# Side-chain edits in a nanobody designed against a Haliea plasmid stabilization protein

The target is a plasmid stabilization protein from Haliea.

Target sequence: MLFGRQKPNQGCLPIEAAENPPFPSLTSLRHPEVEIKLLKLAQLEFEEAVTYYESEQIGLGGRFRSEVLRSISRIQQFPIAYQQFSPGTRRCLIAKFPYGIIYHYSPEQDEIVIVAIAHLHRRPDYWVSRES

Starting nanobody, numbered sequentially along the chain: DVQLVESGGGSVQAGGSLRLSCAASGRTSSIASMAWFRQAPGKEREFVVAIRGGDGSTSYADSVKGRFTISVDNAKDTVYLQMNSLKPEDTAVYYCAAGGRSYSTGVRVTYWGLGTQVTVSS

A model of the two together, with the target as the first chain:
């Protein structure tokens, strides 16, 4: 059974009955999403890009924001699916914009750190000093 | 832990349809989400669609919204990708992916199929 031993329907709905079971540790019918942290400089890059695109066209900054958020959600579901970009990082390209999300995934902490939200024409290692 | 086998690829003309299948076997109860990725020659692998195990929510790449539909047959441990209104830019190797955790270590892992070729001629 995909997604554990839930009753199959059109979707994969959680059927966890919260009555008695404390945590669903045995079957884990829900897998919590991996934690996301943004470095301060990555957040500033994101906000600068949003502001830039909005100044170019009303609503374009909002579309950029939406694409970044969608990309982050996909990274949370599949943190090791994206191509390695530099030692310790991976890159997820953002649809419709010349930007990528550079991130590190820590298996030990089950955590993603977004290191940069970078224009693809910037130097490939300008963010290396941000990594611990 | 988990093995994924894709099928259903092939050649069609633009505007045509294909249905891809991804059969999962092994410890499939550890799978939390399923997705399709694709890779065209000379391009990075790109996300196509995913479905979450918990709430059954789906997320589609904008380039395929309205044309592609993901579905799951839990009785067969199989995920499908119905592809309609195909375009030449949909030409790629399509990979099934499953996100889950390793039974022995609990570490998050991604399982991949070997891929199935889809070719759309103009």
């Amino acid at each position: 059974m995909l997604f554990g031993r839930q009753k199959p329907n059109q979707g994969c709905l959680p059927i966890e009955a919260a009555e008695n079971p404390p945590f669903p540790s045995l079957t884990s019918l829900r897998h919590p999403e991996v934690e996301i942290k943004l470095l301060k400089l990555a957040q500033l890059e994101f906000e600068e890009a949003v502001t830039y695109y909005e100044s170019e066209q009303i609503g374009l900054g909002g579309r950029f924001r939406s694409e970044v958020l969608r990309s982050i959600s996909r990274i949370q579901q599949f943190p090791i699916a994206y191509q390695q970009f530099s030692p310790g990082t991976r890159r997820c390209l953002i649809a419709k914009f010349p930007y990528g999300i550079i991130y590190h995934y820590s298996p030990e902490q089950d955590e993603i750190v977004i290191v940069a939200i970078a224009h693809l024409h910037r130097r490939p290692d300008y963010w290396v000093s941000r990594e611990s | 832990d988990v093995q994924l086998v894709e099928s259903g690829g092939g050649s069609v003309q633009a505007g045509g349809s294909l249905r891809l299948s991804c059969a999962a076997s092994g410890r499939t109860s550890s799978i939390a989400s399923m997705a399709w990725f694709r890779q065209a020659p000379g391009k990075e692998r790109e996300f196509v669609v995913a479905i979450r195990g918990g709430d059954g929510s789906t997320s589609y790449a904008d380039s395929v919204k309205g044309r592609f539909t993901i579905s799951v047959d839990n009785a067969k441990d199989t995920v499908y990708l119905q592809m309609n209104s195909l375009k030449p830019e949909d030409t790629a190797v399509y990979y099934c992916a499953a996100g889950g955790r390793s039974y022995s270590t609990g570490v998050r892992v991604t399982y991949w199929g070997l891929g199935t070729q889809v070719t759309v001629s103009s």

Every structure and binding outcome described here is computed, and none has been measured.

## 1. Mutant R108→F

There is reason to expect that R108→F, in CDR3, strengthens binding to the target. The original arginine forms a salt bridge with target D110, hydrogen-bonds to the backbone of P32 and lies against P79 and Y105. Phenylalanine gives up both polar links and settles among target V34, Q77 and P79, while its backbone hydrogen-bonds to Y105. Binder S33 also gains contacts with target Q77 and F78, and binder M34 with target L2.

An aromatic ring probably suits this partly nonpolar patch well enough to outweigh the lost charge pair. The mutant becomes the current lead.

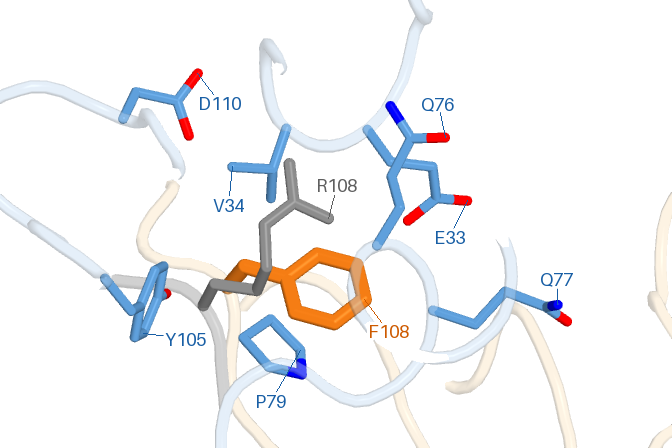
R108→F, with the old side chain in gray, the new one in orange and target residues, including V34, Q77, P79, Y105 and D110, in blue. In every panel, a dashed line is a polar contact in that particular model; only those that persist from model to model count as bonds in the text.

## 2. Mutant A97→L

Following A97→L, at the base of CDR3, the target is predicted to be bound far better than by the current lead. Alanine touches only target F78, whereas leucine keeps that contact and extends to A81. The longer side chain plausibly fills spare room and buries more nonpolar surface. The gain comes even though binder R45 now lies near the similarly charged target R90. This edit is carried forward with R108→F.

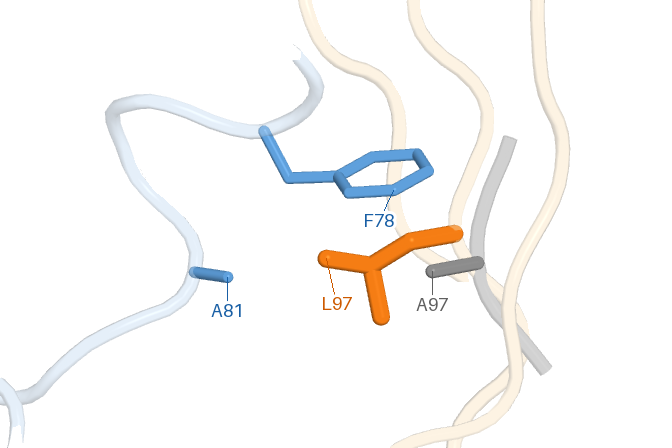
A97→L beside target F78 and A81.

## 3. Mutant Y103→F

Upon Y103→F, in CDR3, the complex is expected to form about as readily as before. Tyrosine rests against target P24, while phenylalanine, which lacks only the hydroxyl group, has no consistent partner. The P24 contact therefore seems to contribute little, and the current lead keeps its tyrosine.

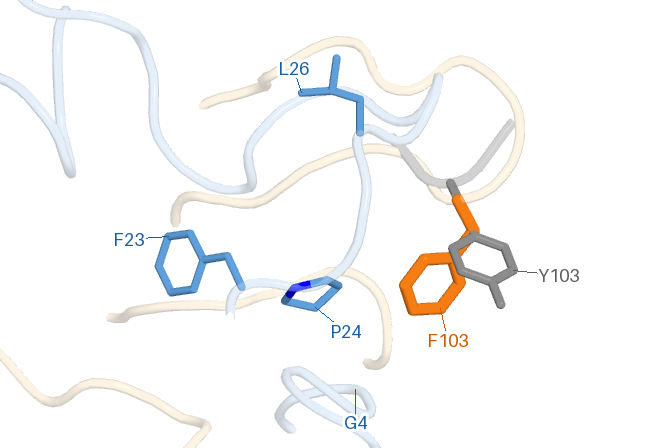
Y103→F with target G4, F23, P24 and L26.

## 4. Mutant F108→N

Predicted affinity following F108→N turns out far lower. Of the ring's three target partners, V34, Q77 and P79, asparagine retains only V34, although its backbone forms a hydrogen bond to target Y105. Binder S33 also loses its hydrogen bond to target Q77 and its contact with F78, both of which arrived with the phenylalanine.

A small polar amide apparently can neither cover this patch nor support the neighbouring CDR1 contacts. The current lead retains F108.

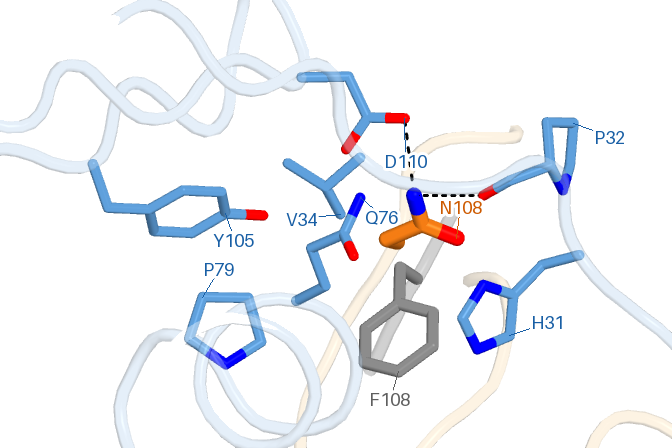
F108→N among target residues including V34, P79 and Y105.

## 5. Mutant Y103→G

The Y103→G mutant is modelled to bind the target about as well as the current lead. Glycine removes this CDR3 side chain altogether, and with it the contact with target P24. Binder T28 also loses touch with target L2. Together with the phenylalanine result, this suggests that the interface does not depend on a ring at position 103. The edit is not kept.

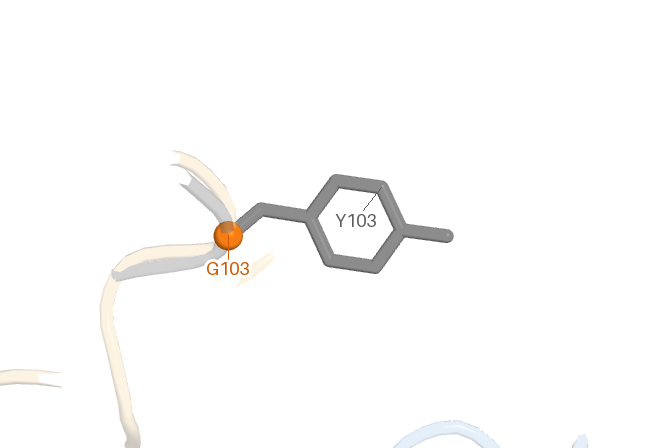
Y103→G, with the old binder laid onto the new pose and no target residue near enough to be drawn.

## 6. Mutant T110→V

In silico, T110→V should not appreciably alter affinity for the target. This CDR3 threonine lies against target I80. Valine, similar in shape but with a methyl group in place of the hydroxyl, touches both I80 and F78, while binder E44 loses contact with target Q83. Either small branched side chain seems adequate here, and the current lead is unchanged.

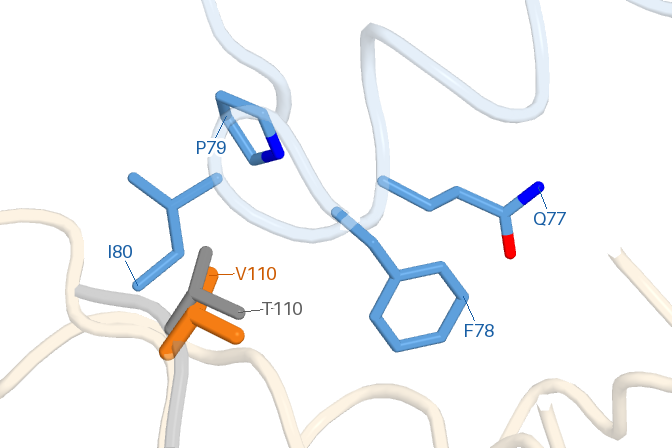
T110→V beside target Q77, F78, P79 and I80.

## 7. Mutant L97→T

There is reason to expect that L97→T weakens binding. Threonine still meets target F78 but, like the original alanine, falls short of A81. Binder F108 also loses its contact with target Q77. Of the three residues examined at position 97, only leucine spans F78 and A81, which supports the inference that nonpolar reach matters here. Leucine stays.

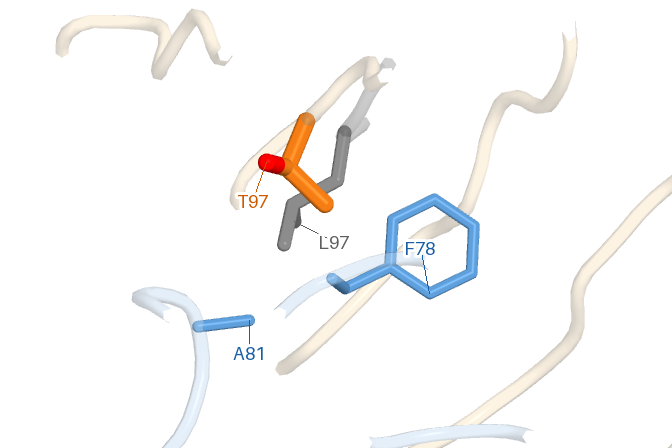
L97→T beside target F78 and A81.

## 8. Mutant A98→I

Following A98→I, in CDR3, the target is predicted to be bound far worse than by the current lead. Alanine only grazes target F78. With isoleucine the nanobody cannot be placed reliably on the target, so there are no new contacts to interpret. A bulky branched residue may crowd the interface or distort the base of the loop, but the cause remains uncertain. The edit is discarded.

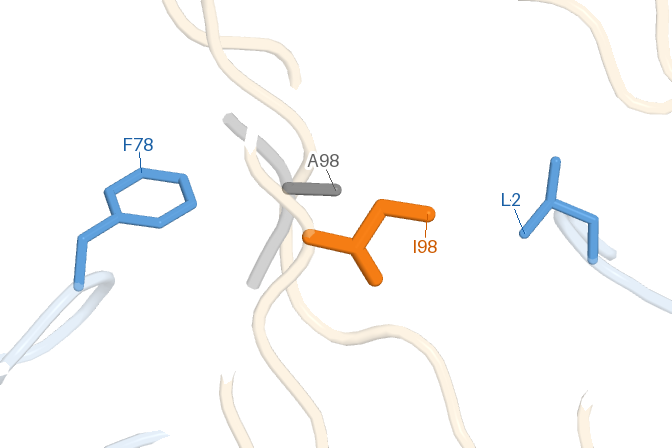
A98→I with target L2 and F78.

## 9. Mutant S59→V

Upon S59→V, in CDR2, the complex is expected to form less readily. Serine and valine both make only marginal contact with target R74, while binder A50 loses its packing against target F78 in the mutant. The contacts at position 59 do not explain the decline, although a nonpolar branch may be a poor neighbour for arginine or may shift CDR2. The current lead stands.

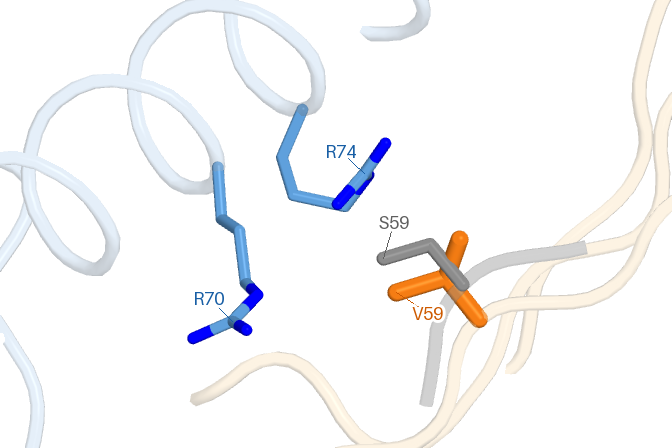
S59→V near target R70 and R74.

## 10. Mutant S59→D

Computed affinity following S59→D turns out higher. Where serine scarcely reaches target R74, aspartate forms salt bridges with both R70 and R74. Its negative charge complements the two arginines, which neither serine nor valine can do, and this is the likely source of the gain. The edit joins A97→L/R108→F in the current lead.

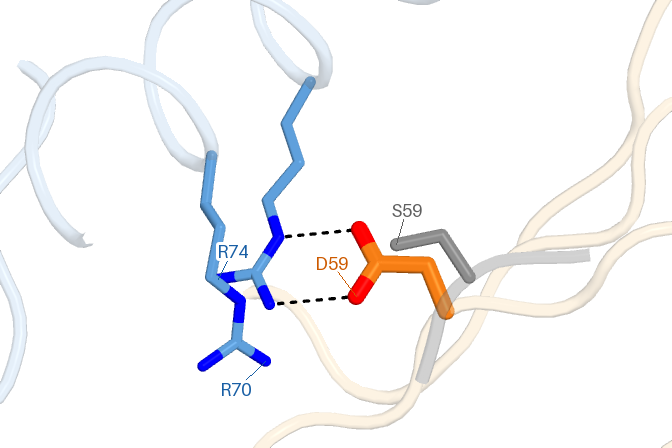
S59→D near target R70 and R74.

## 11. Mutant A50→W

The A50→W mutant, altered in CDR2, is modelled to bind the target worse. Alanine sits against target F78, and tryptophan touches Q77 as well. Packing is lost elsewhere, however: binder S33 no longer rests on target F78, nor binder R52 on target Q77, nor binder R101 on target P32. The large indole probably makes room for itself at the expense of the surrounding interface. Alanine is retained.

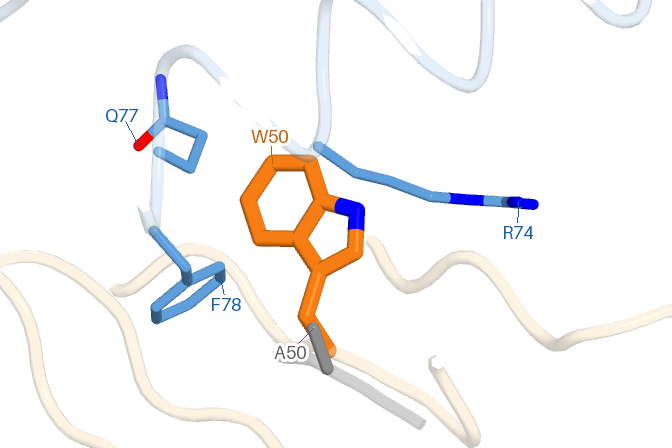
A50→W with target R74, Q77 and F78.

## 12. Mutant R52→H

In silico, R52→H should leave affinity about where it is. This CDR2 arginine forms a salt bridge with target E33, hydrogen-bonds to S73 and lies along Q77. Histidine replaces all of these with a hydrogen bond to Q77. The arginine's polar links may yield little net benefit in competition with water, or the new bond may compensate for them. The current lead keeps R52.

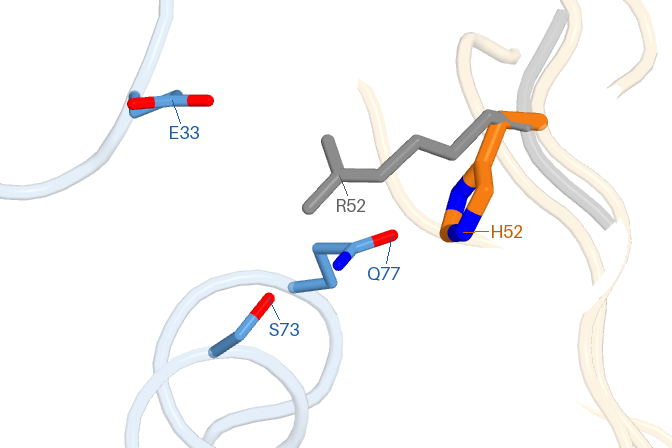
R52→H with target E33, S73 and Q77.

## 13. Mutant F108→W

There is reason to expect that F108→W makes binding neither much stronger nor much weaker. Tryptophan preserves the contacts with target V34, Q77 and P79, reaches E33 and hydrogen-bonds to the backbone of Q77. Meanwhile, binder R101 loses its packing against target P32 and its hydrogen bond to the E33 backbone.

These changes may offset one another, leaving both aromatic residues better suited to the site than arginine or asparagine. Phenylalanine remains in the current lead.

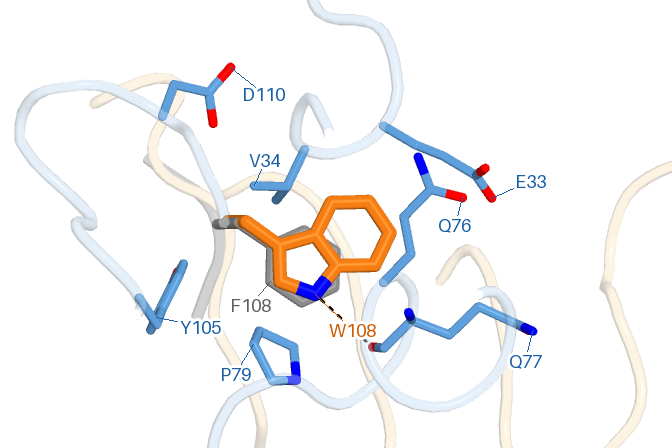
F108→W among target residues including E33, V34, Q77 and P79.

## 14. Mutant S104→R

Following S104→R, the target is predicted to be bound about as well as by the current lead. Neither serine nor arginine makes a lasting contact with the target from this CDR3 position, so the added length and charge presumably have nothing to act on. The edit is not carried forward.

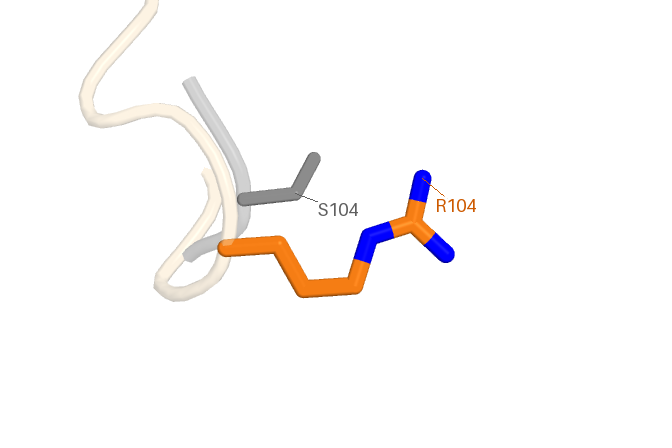
S104→R, with no target residue near enough to be drawn.

## 15. Mutant A35→I

Upon A35→I, at the end of CDR1, the complex is expected to form far less readily. Alanine lies directly against target F78, whereas the isoleucine mutant yields no dependable bound arrangement. Since binder S33, F37, A50 and L97 also surround that ring, there may be room for little more than a methyl group, although a clash can only be inferred. The current lead keeps A35.

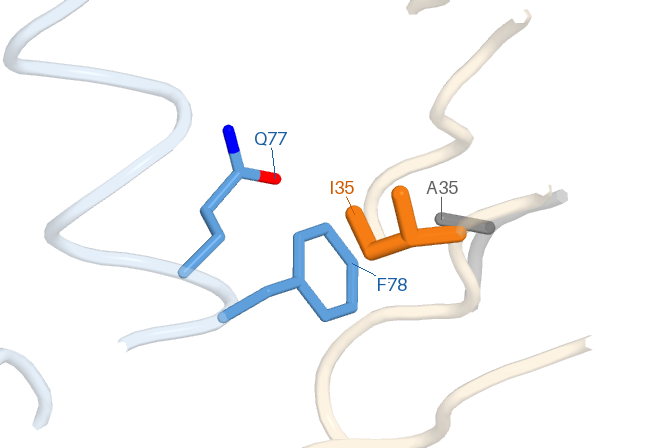
A35→I beside target Q77 and F78, with the mutant laid onto the earlier design's pose.

## 16. Mutant S29→L

Predicted affinity following S29→L, in CDR1, turns out essentially unchanged. Serine shares a backbone-to-backbone hydrogen bond with target G4, while leucine has no persistent contact. Binder V72 gains a contact with target L2, and binder N74 touches target M1 and hydrogen-bonds to the L2 backbone. Binder R101, however, loses its bond to the backbone of target E33. The target's N-terminal segment seems able to exchange one set of contacts for another at little cost. The edit is not kept.

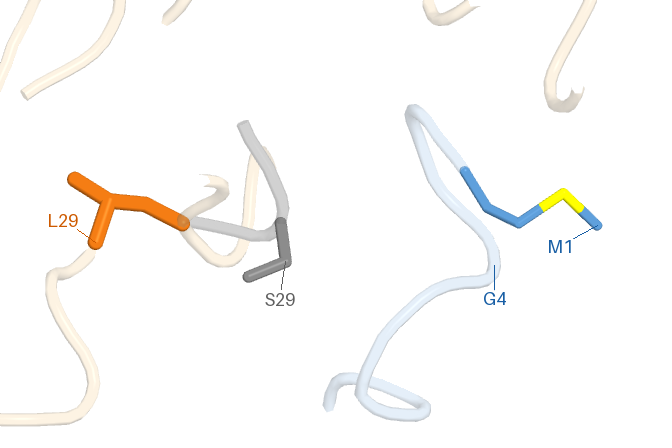
S29→L with target M1 and G4.

## The resulting design and what the target favors

The best design is S59→D/A97→L/R108→F. It is predicted to bind far better than the starting nanobody, and its interface is modelled with confidence.

Final sequence: DVQLVESGGGSVQAGGSLRLSCAASGRTSSIASMAWFRQAPGKEREFVVAIRGGDGSTDYADSVKGRFTISVDNAKDTVYLQMNSLKPEDTAVYYCLAGGRSYSTGVFVTYWGLGTQVTVSS

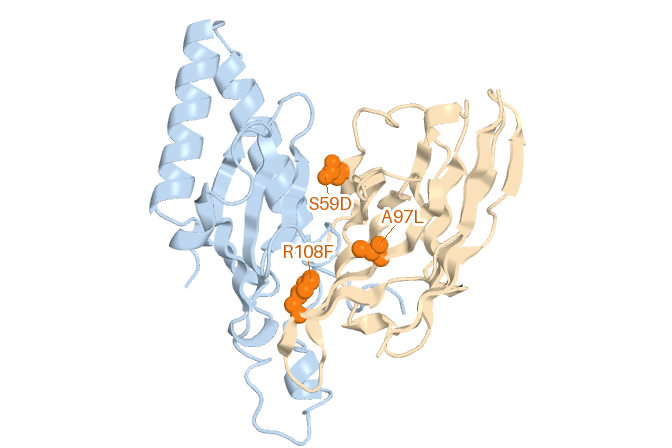
The whole final complex, with the target in pale blue, the binder in pale orange and the side chains of S59→D/A97→L/R108→F as orange spheres.

The predictions favor, above all, a closely fitted nonpolar surface around target F78 and A81. Leucine at binder position 97 reaches both, as does framework F37, while binder T110 and W112 cover the adjacent target I80. At binder position 108, they favor an aromatic ring, either phenylalanine or tryptophan, against target V34, Q77 and P79. At binder position 59, they favor a negatively charged aspartate facing target R70 and R74.

Added bulk appears useful only where there is room for it. Binder positions 35, 50 and 98 also border target F78, yet each fares better with alanine than with the larger residue examined. The edits at binder positions 29, 52, 103, 104 and 110 make little predicted difference. The predictions thus argue against enlarging those three alanines, placing a small polar residue at 97 or 108, or presenting a nonpolar side chain such as valine to the target's arginine pair.